Mutating a helical minibinder against a MazG-like protein

The target, an NTP pyrophosphohydrolase MazG-like domain-containing protein from Actinomycetes: MKPLPPGPLTLAQIQEYVSKMELERGFADSTTVDQALKLAEETGEVCKAVRKSASLSMDPNSRVGELGAELADVLIYVASIANREDIDLGQALRDKELVNEQRTWH

The starting minibinder, 93 residues long: HHHHHHHLNKFERKFAKKLLKKLKKELKKARKKHKKFKKKSYKKLKKLRKNPGATEEDVEDFLEEFMKTNRKMRDEISRIRSQIFQLELELAN

Folding the sequences together gives this model.
Amino acid sequence: MKPLPPGPLTLAQIQEYVSKMELERGFADSTTVDQALKLAEETGEVCKAVRKSASLSMDPNSRVGELGAELADVLIYVASIANREDIDLGQALRDKELVNEQRTWH
Amino acid sequence: HHHHHHHLNKFERKFAKKLLKKLKKELKKARKKHKKFKKKSYKKLKKLRKNPGATEEDVEDFLEEFMKTNRKMRDEISRIRSQIFQLELELAN
């Protein structure tokens, strides 16, 4: 399995990486509902990491890596759901932006 | 500058609704085909890995072909979804 390329990543590249990873692990192991439950659990890990970072006064270096890892897991679960539902995340964001701008014009 | 408040006339609305129905049907078919492709690809990968003659290069070649076809199918679905989104936006005005 090829590593992610160096430098900036697009949402499409992240979705492709997760698609390859999911194929290697098997699609039969989880549903969209399963991945949504994992996302919800992972947001709890983000909250925990954020609180830990805010509370740490003795070792600031450890908090940066931990939160980054939890955010990466959130991103993977978001891409996993999108892949299962055949949603292009970049396009979904553009569509949402357009709807929001139209409400402002009306 | 009239693009901000485009209104469809009676004929345009009827045509747009008919096209929307057709596109939603095409989306359903494209998604079903994509789901079948992914399921078949998983089975083929499992079979390839059980082959004692299969190399790491054979697996990587399979994965590259999977990603190529998967990308084409995702792009087709995204194209259909964009057409649906645009029609729904026009019908809302």

The site is mostly helical and mixes charged and nonpolar surface. At one end, the binder's Y42, L45 and F66 gather around target L23, while its E60, L63, M67 and R71 meet the stretch from target E16 to E24. In the middle, binder R31, H34, I77 and R81 surround the acidic target pair E85 and D86. At the other end, binder F85 and L89 lie on a patch formed by target D95, L98, V99 and Q102.

All structures and binding effects described here are computed, not measured. Each design is made from, and compared with, the working design, meaning the best one so far.

Design 1, S41E/E64P/F85R/L89G, ranks far lower than the starting sequence and is dropped. The model cannot place this binder reliably, so only the old contacts offer clues. F85R puts a charge where a ring lay against target D95, L98 and V99, and L89G removes the side chain that covered target L98 and Q102. Binder S41 and E64 only grazed the target, but proline at 64 is likely to distort the second helix. Any of these could contribute.

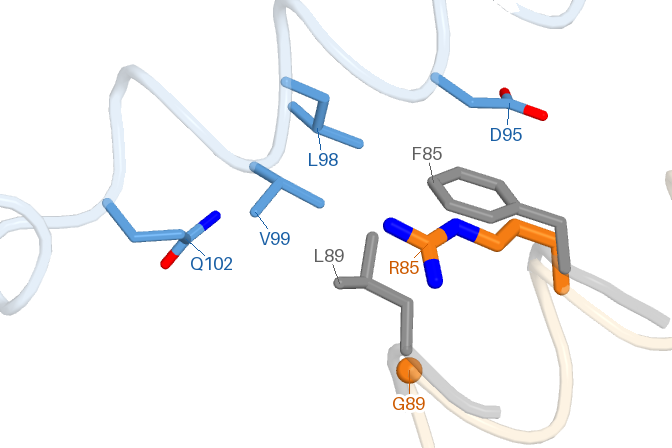
Binder mutations F85R and L89G near target D95, L98, V99 and Q102, with old side chains in gray, new ones in orange and target residues in blue. The close-ups each come from a single predicted structure, whose polar contacts are dashed; the discussion ignores those that don't recur across predictions.

Design 2 carries M67A, which is predicted to strengthen binding. The methionine, on the second helix, lay across target E16, S19 and K20, and alanine still touches E16 and K20. Other contacts shift too. Binder E60 trades its salt bridge with target K20 for contact with M1 and a hydrogen bond to the K2 backbone, binder L63 leaves K20, and binder S41 settles against target L23. A smaller side chain plausibly lets the helices seat more comfortably. This becomes the working design.

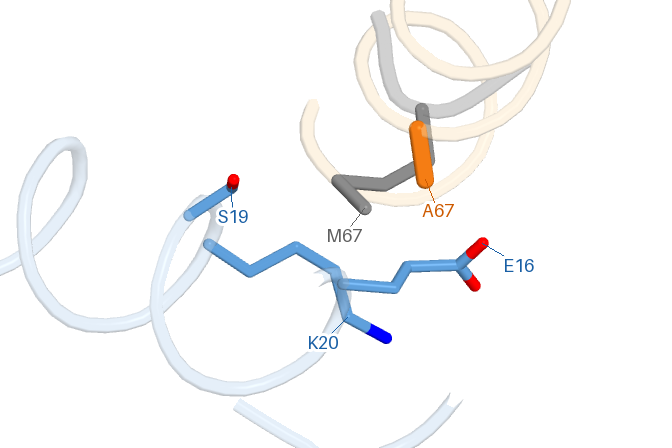
Binder mutation M67A opposite target E16, S19 and K20.

Design 3, H4L, leaves the score about where it was. The position lies in the binder's N-terminal loop, where neither histidine nor leucine holds a contact with the target, so the added nonpolar surface has no evident partner. H4 stays.

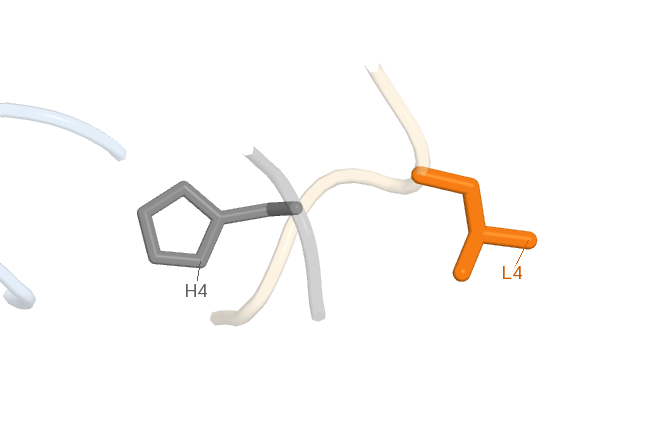
Binder mutation H4L, with the old binder laid onto the new pose and no target residue near enough to draw.

Design 4, H5Y/D75R, is favored by the calculation and becomes the working design. Neither loop position 5 nor position 75 on the second helix touches the target steadily, before or after. Elsewhere, binder K38 gains a salt bridge to target D86 and binder L63 returns to target K20, while binder R31 loses its hydrogen bond to the target R84 backbone and its packing against E85. Replacing a negative charge with a positive one may suit this acidic site, but direct contacts do not explain the gain, and neither mutation can be credited alone.

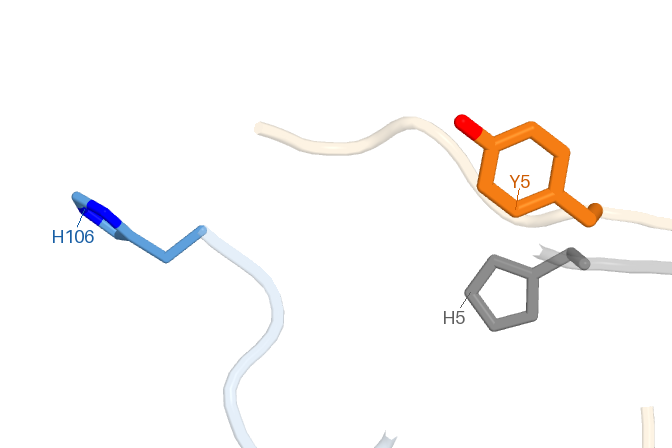
Binder mutation H5Y, shown with target H106.

Design 5, R31D/I77R, is predicted to weaken binding greatly. On the first helix, R31 formed a salt bridge with target D86, whereas aspartate makes no lasting contact and brings like charge toward an acidic patch. On the second helix, R77 keeps the isoleucine's contact with D86 and adds a salt bridge. However, binder R81 loses its hydrogen bonds to the backbone of target E85 and D86, binder R74 switches from target Q15 to N83, and binder E64 ends up near the similarly charged target E16. The new ion pair may come at the expense of the surrounding network. Neither mutation is kept.

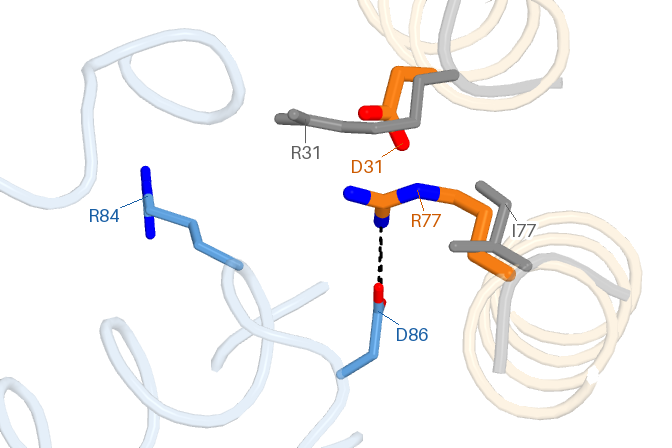
Binder mutations R31D and I77R near target R84 and D86, with the old binder laid onto the new pose.

Design 6, R31H/F66L/S78H/L89K, is far inferior by the score and is set aside. No dependable bound structure emerges. Judging from the earlier contacts, histidine is probably too short and too weakly charged to reproduce the R31 salt bridge to target D86. Leucine offers less surface than F66 did to target S19 and L23, and lysine puts a charge where L89 met target L98 and Q102. Binder S78 only brushed target D88 and Q91. The effects cannot be separated.

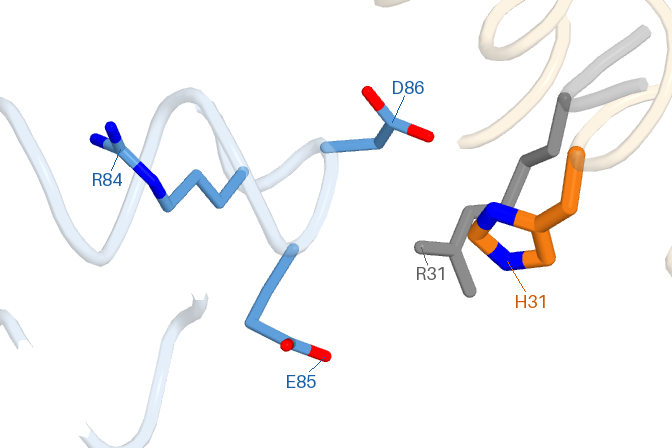
Binder mutation R31H beside target R84, E85 and D86.

Design 7, Y5G/E60D/S82T/F85L, is predicted to boost binding. On the second helix, S82 hardly reached target Q91, but T82 rests against target D95 and hydrogen-bonds to it, as suits a side chain with both a methyl and a hydroxyl. L85 keeps the phenylalanine's contacts with target D95 and V99 while giving up L98. D60 stays against target M1 and K2, retaining the backbone hydrogen bond to M1 but not K2, and position 5 remains out of contact.

Farther off, binder E64 and R71 now lie against target K2 and E16, respectively, and binder N70 hydrogen-bonds to target S19. Binder R31 loses its packing against target D86, and binder R74 its bond to target Q15. T82 is an appealing explanation, but the gain belongs to the set, and all four mutations enter the working design.

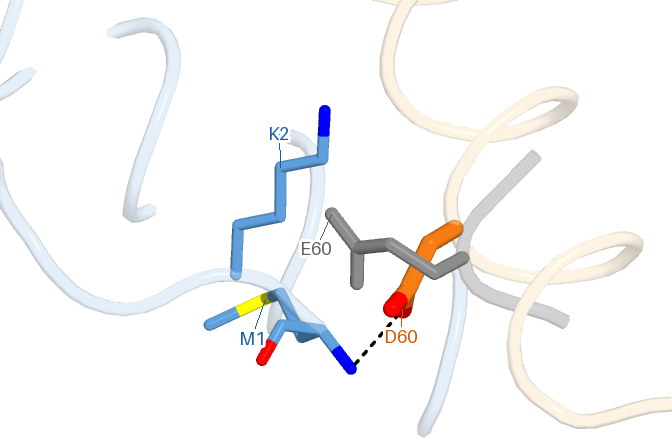
Binder mutation E60D next to target M1 and K2.

Design 8, H7K, ranks about level with the working design. Neither residue at this loop position engages the target. Binder K38 picks up a contact with target F27, to no clear benefit, and the mutation is not retained.

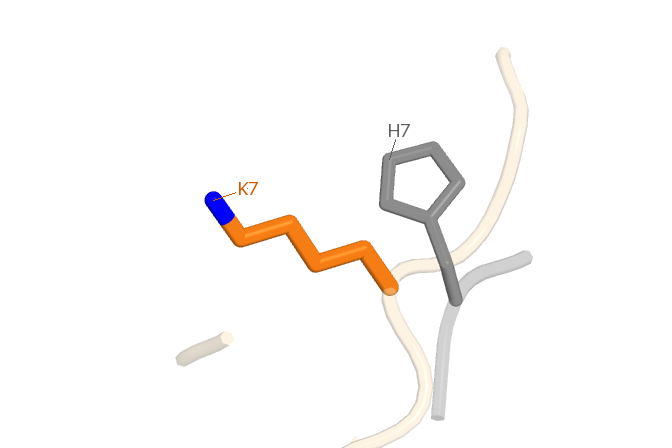
Binder mutation H7K, with no target residue close enough to show.

Design 9, R31K/N70K/S78Y/Q86Y, is strongly disfavored by the calculation. K31 preserves the positive charge yet scarcely reaches target E85 and D86, with which arginine formed salt bridges. K70 touches target S19 but lacks the asparagine's hydrogen bonds to E16 and S19. Both tyrosines add contact from the second helix, Y78 extending from target Q91 to D95 and Y86 lying on L98. Binder H34 also leans onto target D86, but binder K38 loses its salt bridge there, and binder E64 and R71 no longer rest on target K2 and E16. The added bulk apparently fails to make up for the lost polar interactions, and the working design stands.

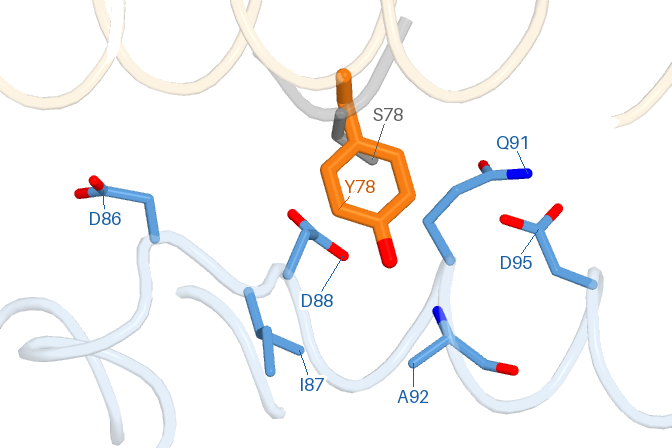
Binder mutation S78Y among target D86, I87, D88, Q91, A92 and D95.

With Y42A/V59I, design 10 shows no clear change in predicted binding. Y42, on the first helix, covered target L23 and G26, while alanine only skims L23. On the second helix, V59 had a marginal contact with target E24 that isoleucine lacks. The ring seems dispensable in this pairing, perhaps because other binder residues still surround L23. Neither mutation is carried forward.

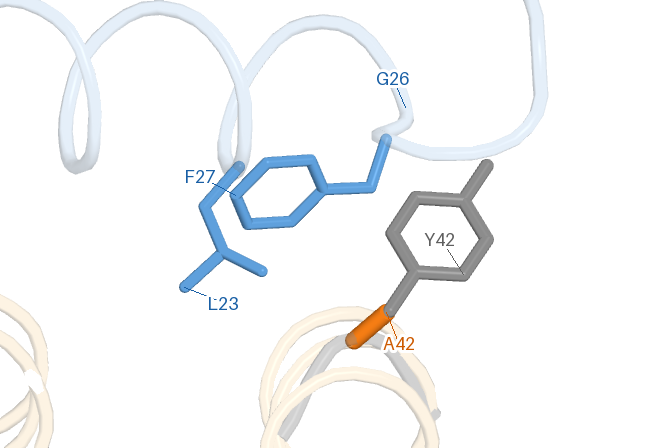
Binder mutation Y42A near target L23, G26 and F27.

Design 11, R79K/I84M, is neither favored nor disfavored. Both positions are on the second helix, without steady target contact in either version. The swaps preserve a positive charge and a nonpolar side chain, which fits the flat result. The working design is unchanged.

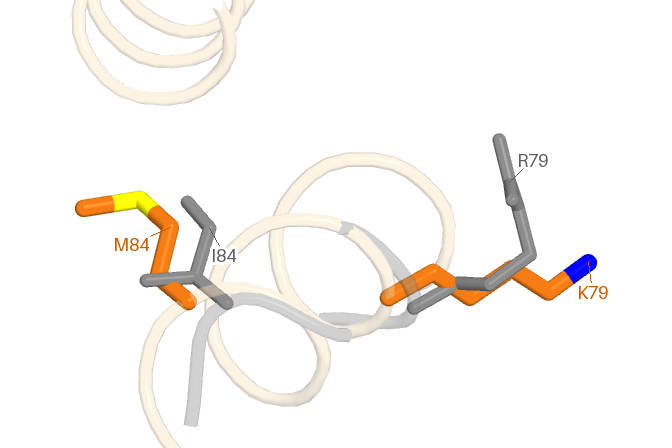
Binder mutations R79K and I84M, with no target residue in drawing range.

Design 12, L45I, is predicted to diminish binding. Both isomers sit against target L23 from the first helix, and binder L63 even gains contact with L23, so no lost contact accounts for the drop. Isoleucine branches closer to the backbone and is less suited to a helix, which may make the local fit poorer. Because this is a single mutation, the preference can be assigned to position 45, and leucine stays.

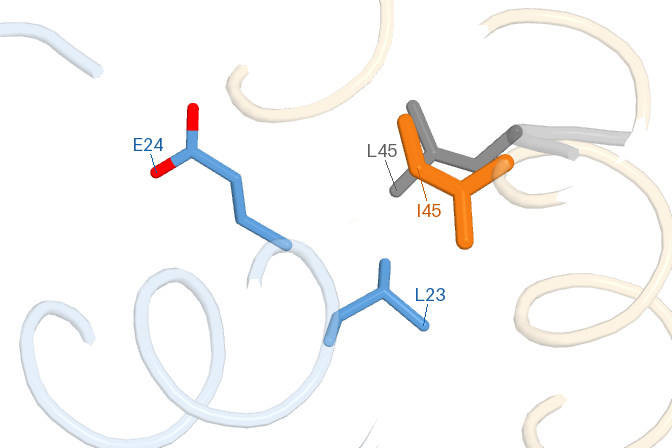
Binder mutation L45I against target L23 and E24.

Design 13, F15L, scores much like the working design and is not adopted. This first-helix position has no persistent contact with the target, and the smaller nonpolar residue appears to be tolerated.

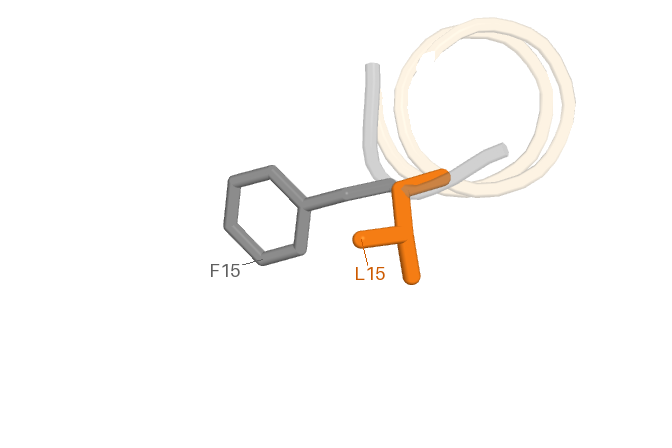
Binder mutation F15L, with no target residue near enough to appear.

For design 14, R49Q, predicted binding is essentially unchanged. The first-helix arginine formed a salt bridge with target E24, and glutamine hydrogen-bonds to that residue's backbone instead. One polar contact seems able to stand in for the other. The working design keeps R49.

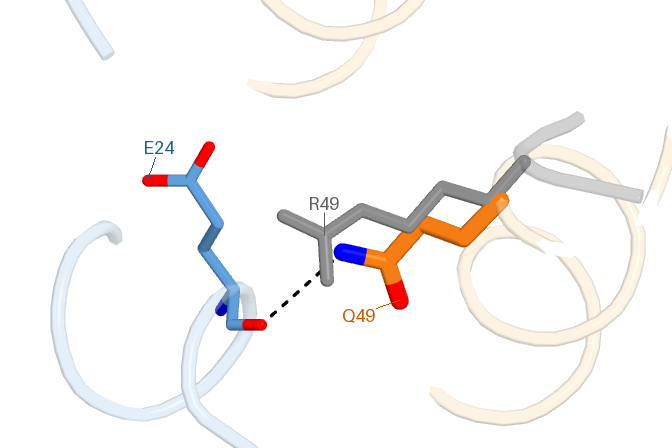
Binder mutation R49Q facing target E24.

Design 15, R31L/V59T/R71Y/Q86I, ranks about the same as the working design. L31 gives up the salt bridges to target E85 and D86 but lies against D86. Y71 keeps the arginine's contact with target E16 and extends to A12. Positions 59 and 86 remain on the fringe of target E24 and L98, and binder K38 gains contact with target F27. Either the R31 salt bridges are dispensable or the new packing offsets their loss, so the earlier large drops cannot simply be blamed on removing that arginine. The set is not kept.

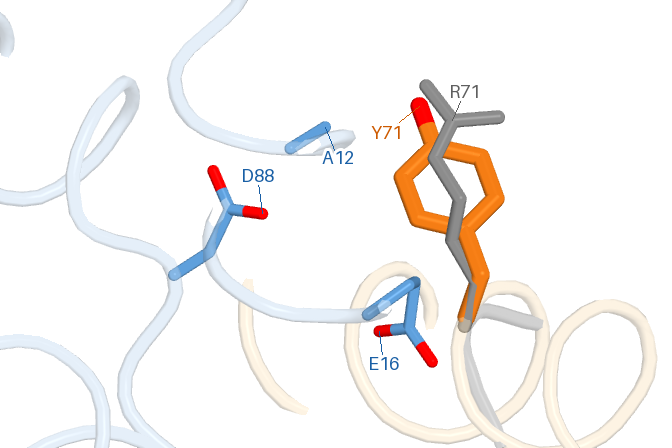
Binder mutation R71Y with target A12, E16 and D88.

Design 16, L19Q/K47A, makes no appreciable difference to the score. Both first-helix positions lack steady target contacts before and after, consistent with their tolerating a change in polarity and the loss of a charge. Neither is adopted.

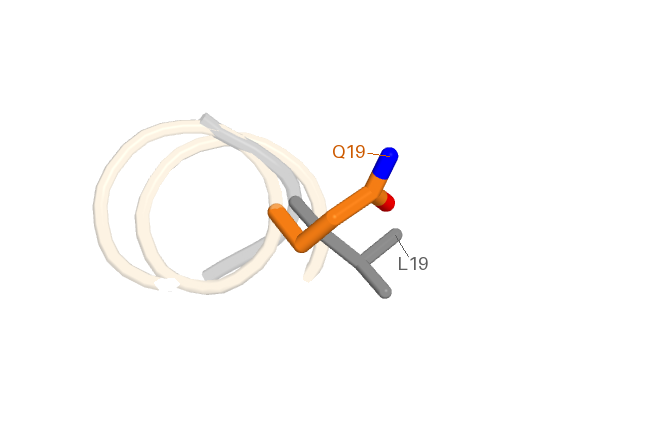
Binder mutation L19Q, with no target residue close enough to draw.

The best design overall is design 7, which ranks far higher than the start and has a confidently predicted interface. It differs from the starting binder by H5G/E60D/M67A/D75R/S82T/F85L.

Its sequence: HHHHGHHLNKFERKFAKKLLKKLKKELKKARKKHKKFKKKSYKKLKKLRKNPGATEEDVDDFLEEFAKTNRKMRREISRIRTQILQLELELAN

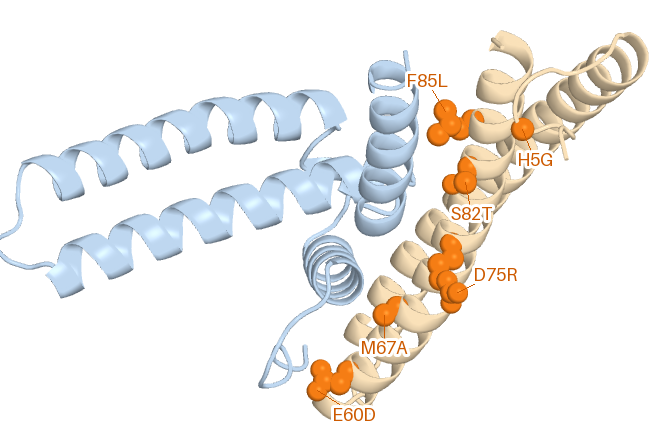
The whole final complex, with the target in pale blue, the binder in pale orange and side chains that differ from the start as orange spheres.

The predictions favor a binder that covers nonpolar patches at both ends of the site and makes well-placed polar contacts between them. Around target L23, binder S41, Y42, L45 and F66 provide the cover, with leucine preferred over isoleucine at 45 and the ring at 42 apparently optional. Opposite target K20, alanine is favored over methionine at binder position 67, the only gain isolated to one mutation. Nearby, the best model has binder N70 hydrogen-bonding to target E16 and S19, and binder D60, L63 and E64 against the target's N-terminus. Binder position 49 accepts either arginine or glutamine beside target E24.

Around target E85 and D86, the favored arrangement is a group of basic or hydrogen-bonding binder side chains, R31, H34, K38 and R81, beside nonpolar I77, although leucine at 31 is tolerated in one combination. At the far end, it pairs binder T82 with target D95 and places leucines at 85 and 89 against target V99 and L98.

The changes to avoid, on the weaker evidence of combined mutations, are proline within the second helix, charge or glycine at the nonpolar positions 85 and 89, an acid at 31 together with arginine at 77, and sets that trade the central polar contacts for bulk. Most mutations away from the interface leave predicted binding about the same.